# Substitutions in a nanobody designed against archease

The target is the protein archease from Thermoprotei.

Target sequence: MRNSEVRHCGGFRFLEHMSDVYFEATGNSIEEVFEWAAKAMFETMTDTSKVKPLKEVIIEDEGIDLMNALYRWLEDLLIEYSANNMVFSKFKVEYVRQISNDRVVFKGRAWGEEFNPEIHEPRVEVKAVTYSLMEIGKKNNCWYARVVLDI

Starting nanobody, numbered sequentially along the chain: EVQLLESGGGEVQPGGSLRLSCAASGFTVSENIMSWYRQAPGKQREWVSTITPSGRTKYAESVKGRFTISRDNAKNTLYLQMSSLRAEDTAVYYCATMSWEAYDGPNGDGFYWGQGTLVTVKP

The predicted pose of the binder on its target:
């Protein structure tokens, strides 16, 4: 920990954008940033506190760099939503690991249930993950990422 | 008004090929996650393949290496190229996209569906 002050890494916040949804996720590690980015994406669509973590999906994938890996993590989850009608409320990313110049592998899990608009408030439908304004970095001893979602 | 119209189905011998088309209107194919599903007689509808706005594709294990999903953005049309067809590929094939506006539509399930095109692979 940095000196005796505790800096709280972990969470997300929505940022201003004219037409789409833009968020920043932070964490103590890149794995936590992936977790919070997924949480932000599903919180965009519904109140995740109402999504029971009953079914597990496993996402194992790779990208050419960290930004592509983050993009693919979110896109793989969005495919589960749009093809299999799943919404998720809990996420655990086991690792995000650069194994060569152009390979970043990751594995994560998500827990949720089938989307039911009688239970899960339909807020904003996410159509796609984008690279627009995407960034990943460190500030204030926290990892962070910013992502724009097409709605 | 969103509409999806599948075409290209028909009878084919085992090992044969067909190309299915899904003409879309009322929305932009390249901006949405698009999928193919199929339903064999007496069975539940099953997912076949997906293409994302970024152009990534995913396939059900039963069709990997034999089917290819694609799109033509200028024609606003989704395709499924099927090869090495087998008897178990016999089904009505549907294209679909999820949209919350479709929740109030004819199926009430949050998807826009086409009417389907029949593919019959002879025994």
């Amino acid at each position: 920990m940095r000196n005796s002050e505790v800096r709280h890494c972990g969470g997300f916040r929505f940022l201003e954008h004219m037409s789409d949804v833009y968020f920043e996720a932070t964490g103590n590690s890149i794995e936590e940033v992936f977790e919070w980015a997924a949480k932000a994406m599903f919180e965009t669509m519904t109140d995740t506190s109402k999504v029971k973590p009953l079914k597990e999906v496993i996402i194992e994938d790779e990208g050419i760099d960290l930004m592509n890996a983050l993009y693919r993590w979110l896109e793989d989850l969005l495919i589960e939503y749009s093809a299999n009608n799943m919404v998720f409320s809990k996420f655990k990313v086991e690792y995000v690991r650069q194994i060569s110049n152009d390979r970043v592998v990751f594995k994560g899990r998500a827990w949720g249930e089938e989307f039911n608009p009688e239970i899960h408030e339909p807020r904003v439908e996410v159509k796609a993950v984008t690279y627009s304004l995407m960034e990943i970095g460190k500030k204030n001893n926290c990892w962070y990422a910013r992502v724009v979602l097409d709605i | 008004e969103v509409q999806l119209l599948e075409s290209g189905g028909g009878e084919v011998q085992p090992g044969g090929s067909l190309r299915l088309s899904c003409a879309a209107s009322g929305f932009t194919v390249s901006e949405n996650i698009m999928s193919w599903y199929r339903q064999a007689p007496g069975k539940q509808r099953e997912w076949v393949s997906t293409i994302t706005p970024s152009g990534r594709t995913k396939y059900a294990e039963s069709v990997k290496g034999r089917f290819t999903i694609s799109r033509d953005n200028a024609k606003n049309t989704l395709y499924l190229q099927m090869s090495s067809l087998r008897a178990e590929d016999t089904a009505v094939y549907y294209c679909a996209t999820m949209s919350w506006e479709a929740y109030d539509g004819p199926n009430g399930d949050g998807f826009y569906w086409g009417q389907g095109t029949l593919v019959t692979v002879k025994p």

All structures and effects on binding described here come from computation, and none has been measured.

1. W100Y, in the nanobody's CDR3, gives a better predicted binder and becomes the working design. Tryptophan lies against target residues M45, F115 and P122 through E125, with a hydrogen bond to Y81. The smaller tyrosine gives up R123 and V124, packs against Y81 and hydrogen-bonds to the M45 backbone, while its own backbone stays bonded to E125. Binder Y103 also gains a hydrogen bond to target N85. A single ring may fit this partly aromatic site more comfortably.

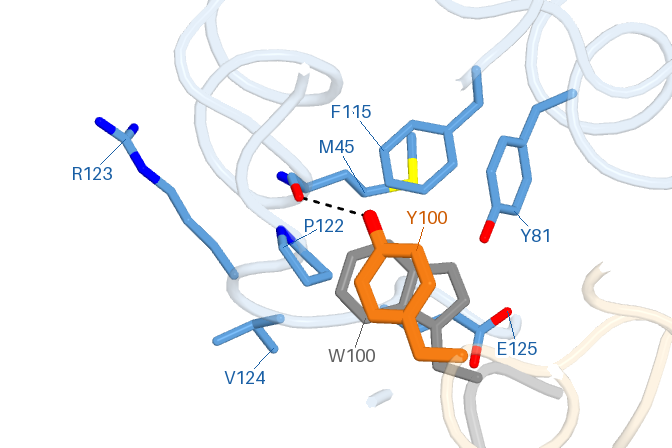
W100Y near target M45, Y81, F115 and P122, with the old side chain in gray, the new one in orange and target residues in blue. Each close-up shows one of several predicted models, with close polar atoms joined by dashes; the text counts only contacts that most of the models share.

2. With S35N in CDR1, the nanobody is predicted to bind better, and the substitution is kept. Serine only grazes target A83. Asparagine rests against that residue and forms a hydrogen bond with target S82, so its extra length appears to close a small gap with a suitably polar group.

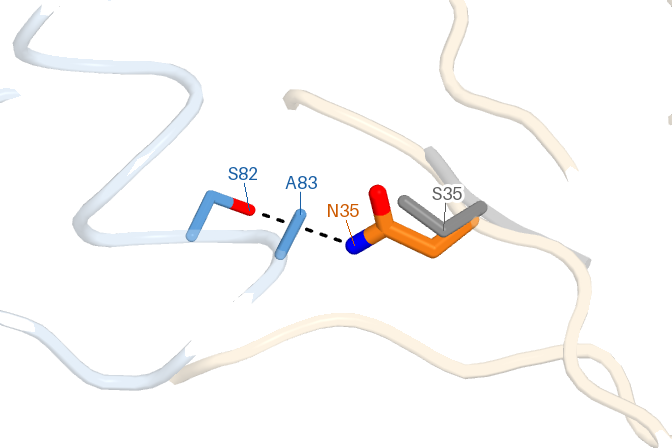
S35N beside target S82 and A83.

3. Y100H makes a poorer predicted binder, so tyrosine stays. Histidine hydrogen-bonds to target Y81 and the R123 backbone but loses contact with M45 and F115. Elsewhere, binder F111 meets target S82, while binder N35 loses its bond to that serine. The new polar contacts apparently do not make up for the lost hydrophobic packing.

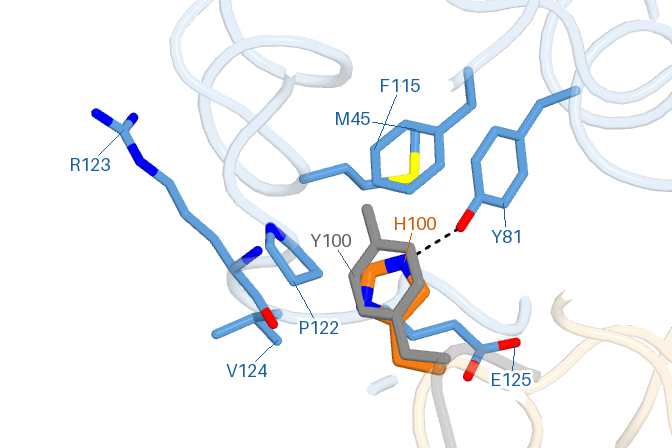
Y100H among target M45, Y81, F115 and R123.

4. The N35I variant is predicted to bind far worse and is set aside. Asparagine's contacts with target S82 and A83 give way to a glancing touch on S82. The nanobody shifts on the target, and its M98 loses contact with target N85. Isoleucine has no side-chain hydrogen-bonding group, and its branch close to the backbone may be hard to accommodate.

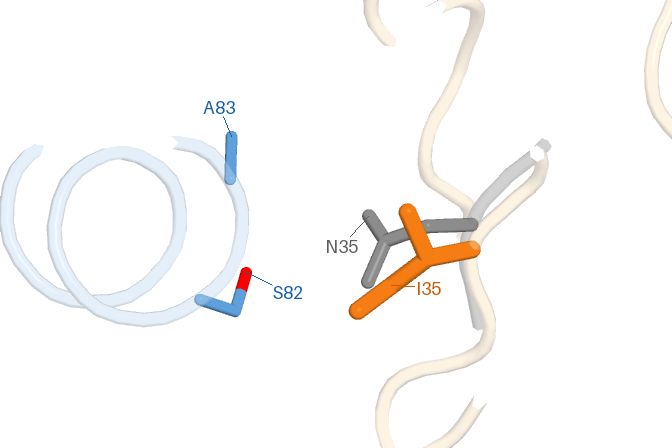
N35I with target S82 and A83.

5. R56E, in CDR2, yields a far poorer predicted binder and is dropped. Arginine forms salt bridges with target D61, E75 and D76, despite lying near the positively charged R72. Glutamate would bring a negative charge into this acidic cluster, making repulsion the likely cause. The variant cannot be placed reliably on the target, so its own contacts are unknown.

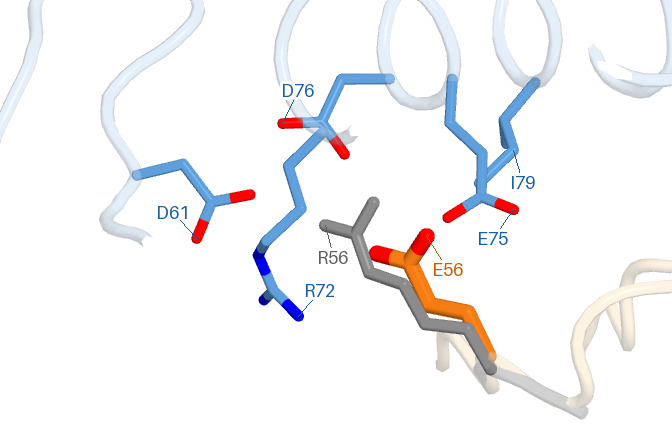
R56E laid onto the working design's pose, near target D61, R72, E75 and D76.

6. With N35L, the nanobody is predicted to bind much worse, and asparagine remains. No dependable binding arrangement emerges for this variant. Leucine resembles asparagine in size and shape but cannot reproduce its hydrogen bond to target S82. Together with step 4, this suggests that the position is ill suited to branched hydrocarbon side chains.

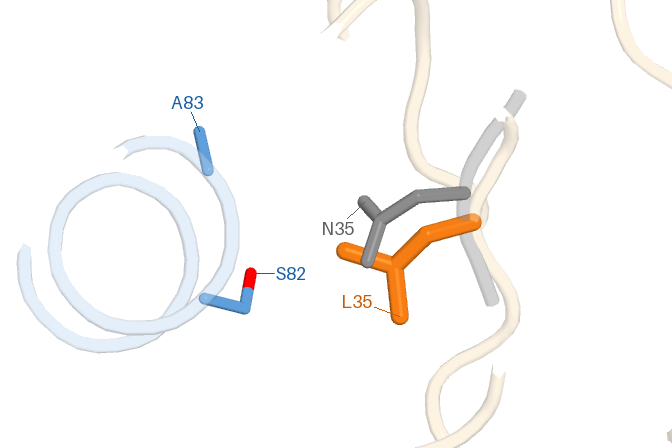
N35L next to target S82 and A83.

7. Y100F leaves predicted binding about the same, and the working design keeps tyrosine. Without the hydroxyl, the hydrogen bond to the target's M45 backbone disappears, but phenylalanine packs against M45, Y81, F115, P122, V124 and E125. The six-membered ring seems to be what matters, serving better than either the larger tryptophan or the smaller, more polar histidine.

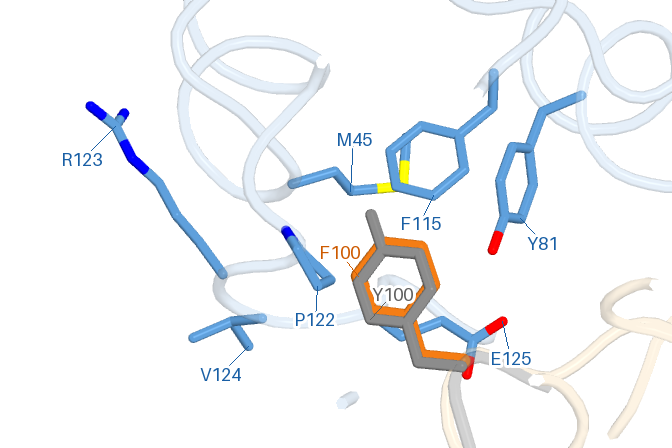
Y100F among target M45, Y81, F115, P122 and V124.

8. R56K produces a much poorer predicted binder and is not kept. Lysine retains the salt bridges to target D61 and D76, but only packs against E75. Binder N35 and M98 also lose their packing against target A83 and S82, respectively. Positive charge alone appears insufficient: arginine's broad guanidinium group can probably span the acidic cluster in a way that lysine's compact amino group cannot.

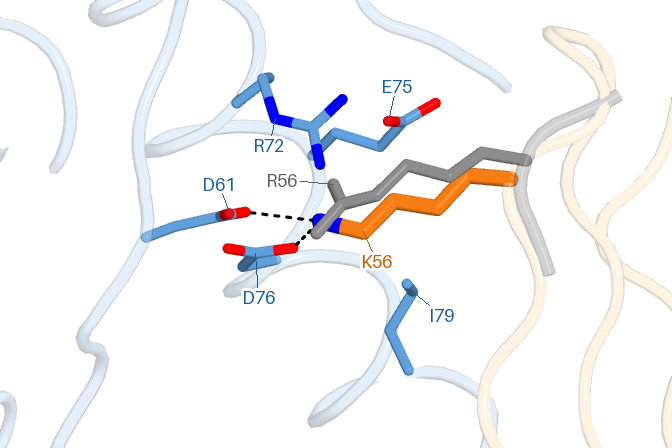
R56K facing target D61, E75, D76 and I79.

9. Y103D, in CDR3, is predicted to bind far worse, so tyrosine is retained. The ring lies against target F115 and P117 and hydrogen-bonds to N85, whereas aspartate makes no lasting contact with the target. A short, charged side chain is probably a poor cover for this nonpolar patch. New packing between binder I33 and target I79 does not offset the loss.

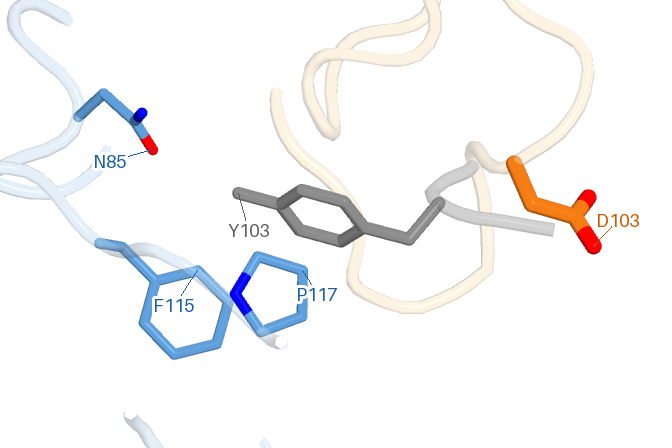
Y103D near target N85, F115 and P117.

10. The Y103F variant is predicted to bind about as well as the working design, which stays unchanged. Phenylalanine loses the hydrogen bond to target N85 but preserves the packing against F115 and P117. Read alongside step 9, this points to the ring as the useful part of the tyrosine.

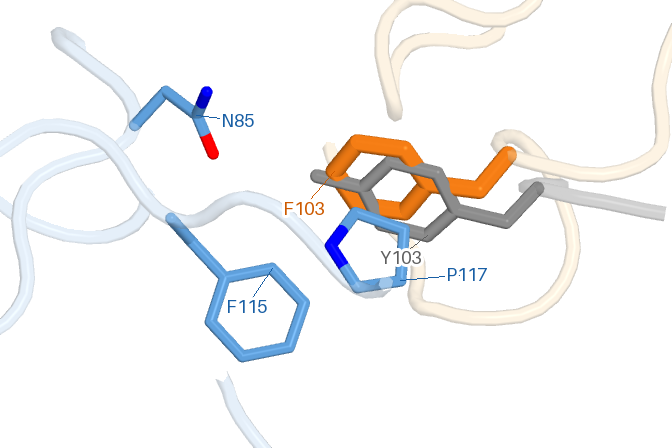
Y103F beside target N85, F115 and P117.

11. R56Q gives a poorer predicted binder, and arginine stays. The salt bridges are replaced by hydrogen bonds to target R72, E75 and D76. Binder N32 gains a bond to target K127, but binder K58 now lies near the like-charged target R72, and binder W47 loses contact with target A83. Neutral glutamine costs less than lysine does, suggesting that hydrogen-bond geometry, perhaps toward E75, matters alongside charge.

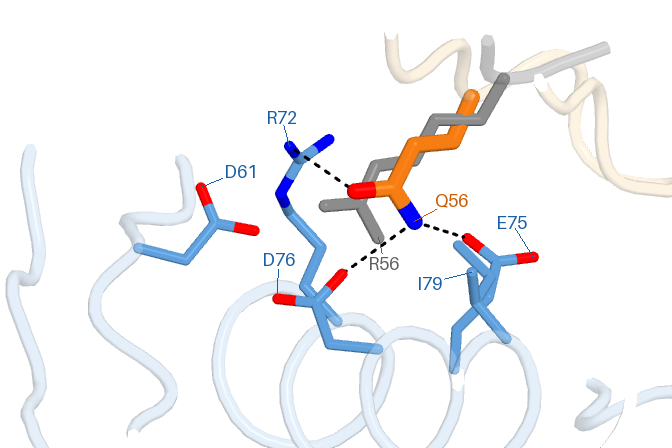
R56Q with target D61, R72, E75 and D76.

12. M98Y, in CDR3, is predicted to bind better and joins the working design. Tyrosine touches the same target residues as methionine: Y81, S82 and N85. Around it, binder S99 gains a hydrogen bond to target E125, binder Y103 gains one to the target's F115 backbone, and binder F111 meets target A83. The rigid ring may settle the loop, outweighing the loss of binder N35's bond to S82 and binder W47's packing against A83.

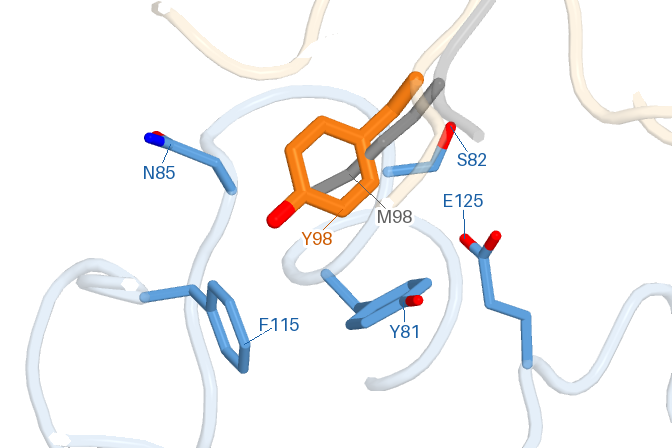
M98Y near target Y81, S82, N85, F115 and E125.

13. S99D, at the next CDR3 position, makes a poorer predicted binder and is discarded. Serine's hydroxyl hydrogen-bonds to target E125. Aspartate removes that bond and sets a negative charge beside the glutamate, so the cost probably combines a lost interaction with repulsion.

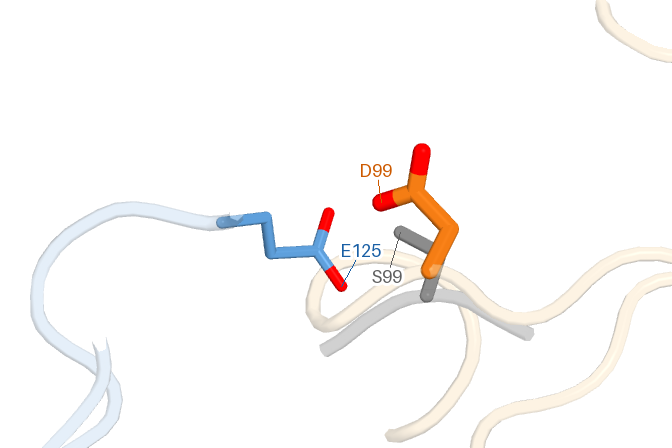
S99D beside target E125.

14. R56K, now in the design carrying Y98, is again predicted to bind far worse and is dropped. Lysine pairs with target D61 and D76 but loses the salt bridge to E75. This time no contacts are lost elsewhere, which strengthens the inference that the penalty arises at the acidic cluster itself.

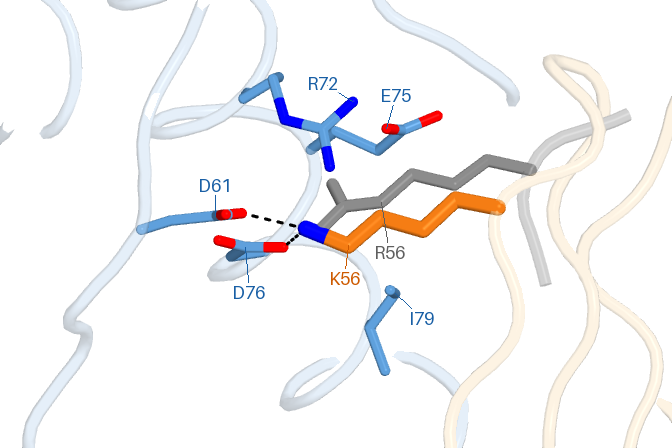
R56K among target D61, R72, E75 and D76.

15. D109Y, in CDR3, yields a far poorer predicted binder, so aspartate remains. Either residue only brushes target N85. Binder N35 and Y98 gain hydrogen bonds to target S82 and N85, while binder R56, Y103 and F111 lose, respectively, packing against E75, the bond to the F115 backbone and contact with A83. An effect on loop shape is possible, but these mixed changes do not explain so large a loss.

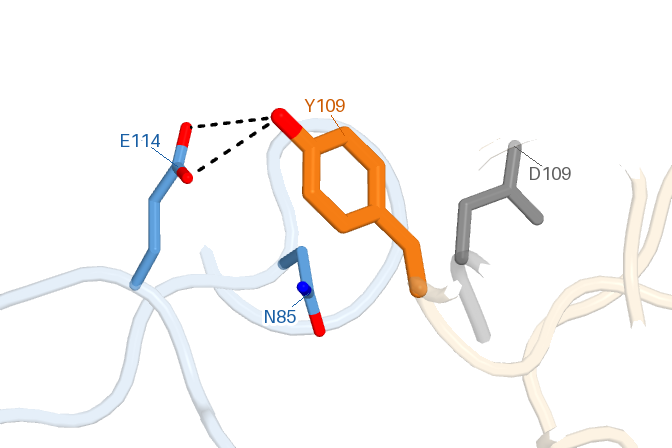
D109Y near target N85 and E114.

16. With S99H, predicted binding is essentially unchanged, and serine is kept. Histidine trades the hydrogen bond to target E125 for packing against it, and binder F111 loses contact with target A83. The position seems to have room for a larger residue, which supports charge as the difficulty in step 13.

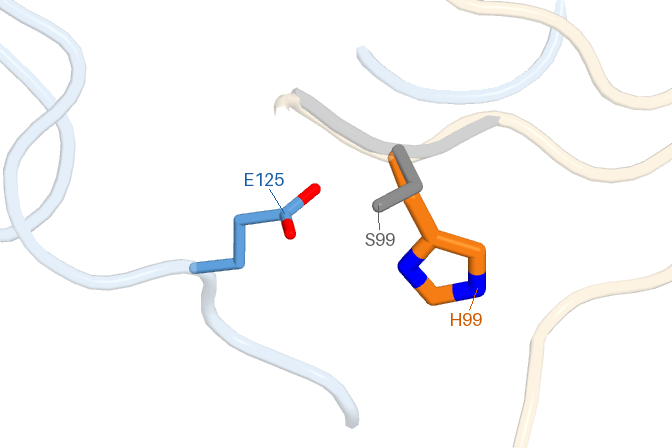
S99H next to target E125.

17. I33Y, in CDR1, is predicted to bind worse, leaving isoleucine in place. Tyrosine keeps the packing against target L78 and S82 and adds I79, but binder P53 loses contact with target A128. The bulkier ring may gain its extra contact at the expense of the neighboring CDR2 loop's fit.

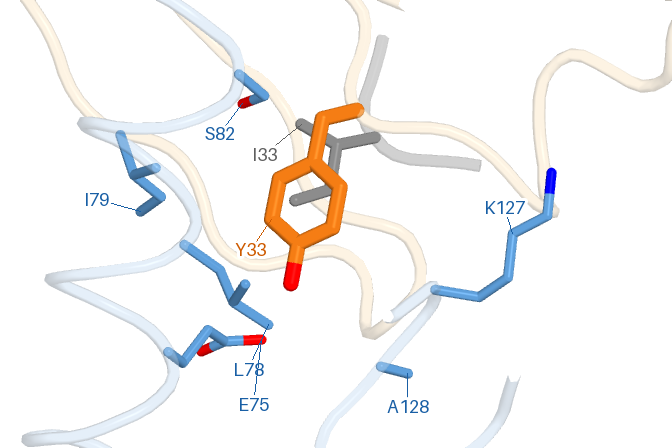
I33Y with target L78, I79, S82 and A128.

The best design overall comes from step 12 and carries S35N, M98Y and W100Y. It is a far better predicted binder than the starting nanobody, and its interface is modelled with confidence.

Final sequence: EVQLLESGGGEVQPGGSLRLSCAASGFTVSENIMNWYRQAPGKQREWVSTITPSGRTKYAESVKGRFTISRDNAKNTLYLQMSSLRAEDTAVYYCATYSYEAYDGPNGDGFYWGQGTLVTVKP

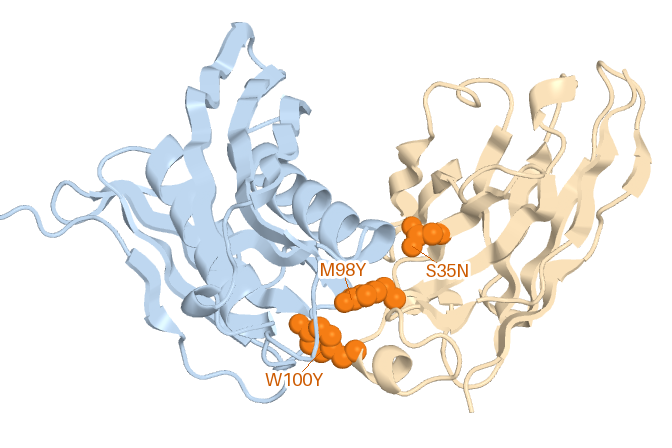
The final complex, with the target in pale blue, the nanobody in pale orange and the side chains that differ from the start as orange spheres.

The predictions favor a binder that meets the target's acidic D61, E75 and D76 with arginine at position 56. In the model, binder T52 and S54 add hydrogen bonds to E75, and binder K58 adds a salt bridge to D76, although these positions are not varied. Along the target helix from L78 to A83, the preferred binder residues are modest in size: a hydrophobic isoleucine at 33 and a polar asparagine at 35.

In CDR3, the predictions favor six-membered aromatic rings. Tyrosine at 98 covers target Y81, S82 and N85. Either tyrosine or phenylalanine serves at 100, against target M45, Y81, F115 and P122, and at 103, against F115 and P117. Position 99 accepts serine or histidine, and 109 does better as aspartate than as tyrosine despite its scant direct contact.

The choices predicted to weaken binding are lysine, glutamine or glutamate at 56, isoleucine or leucine at 35, aspartate at 99 or 103, histidine at 100, and tyrosine at 33 or 109.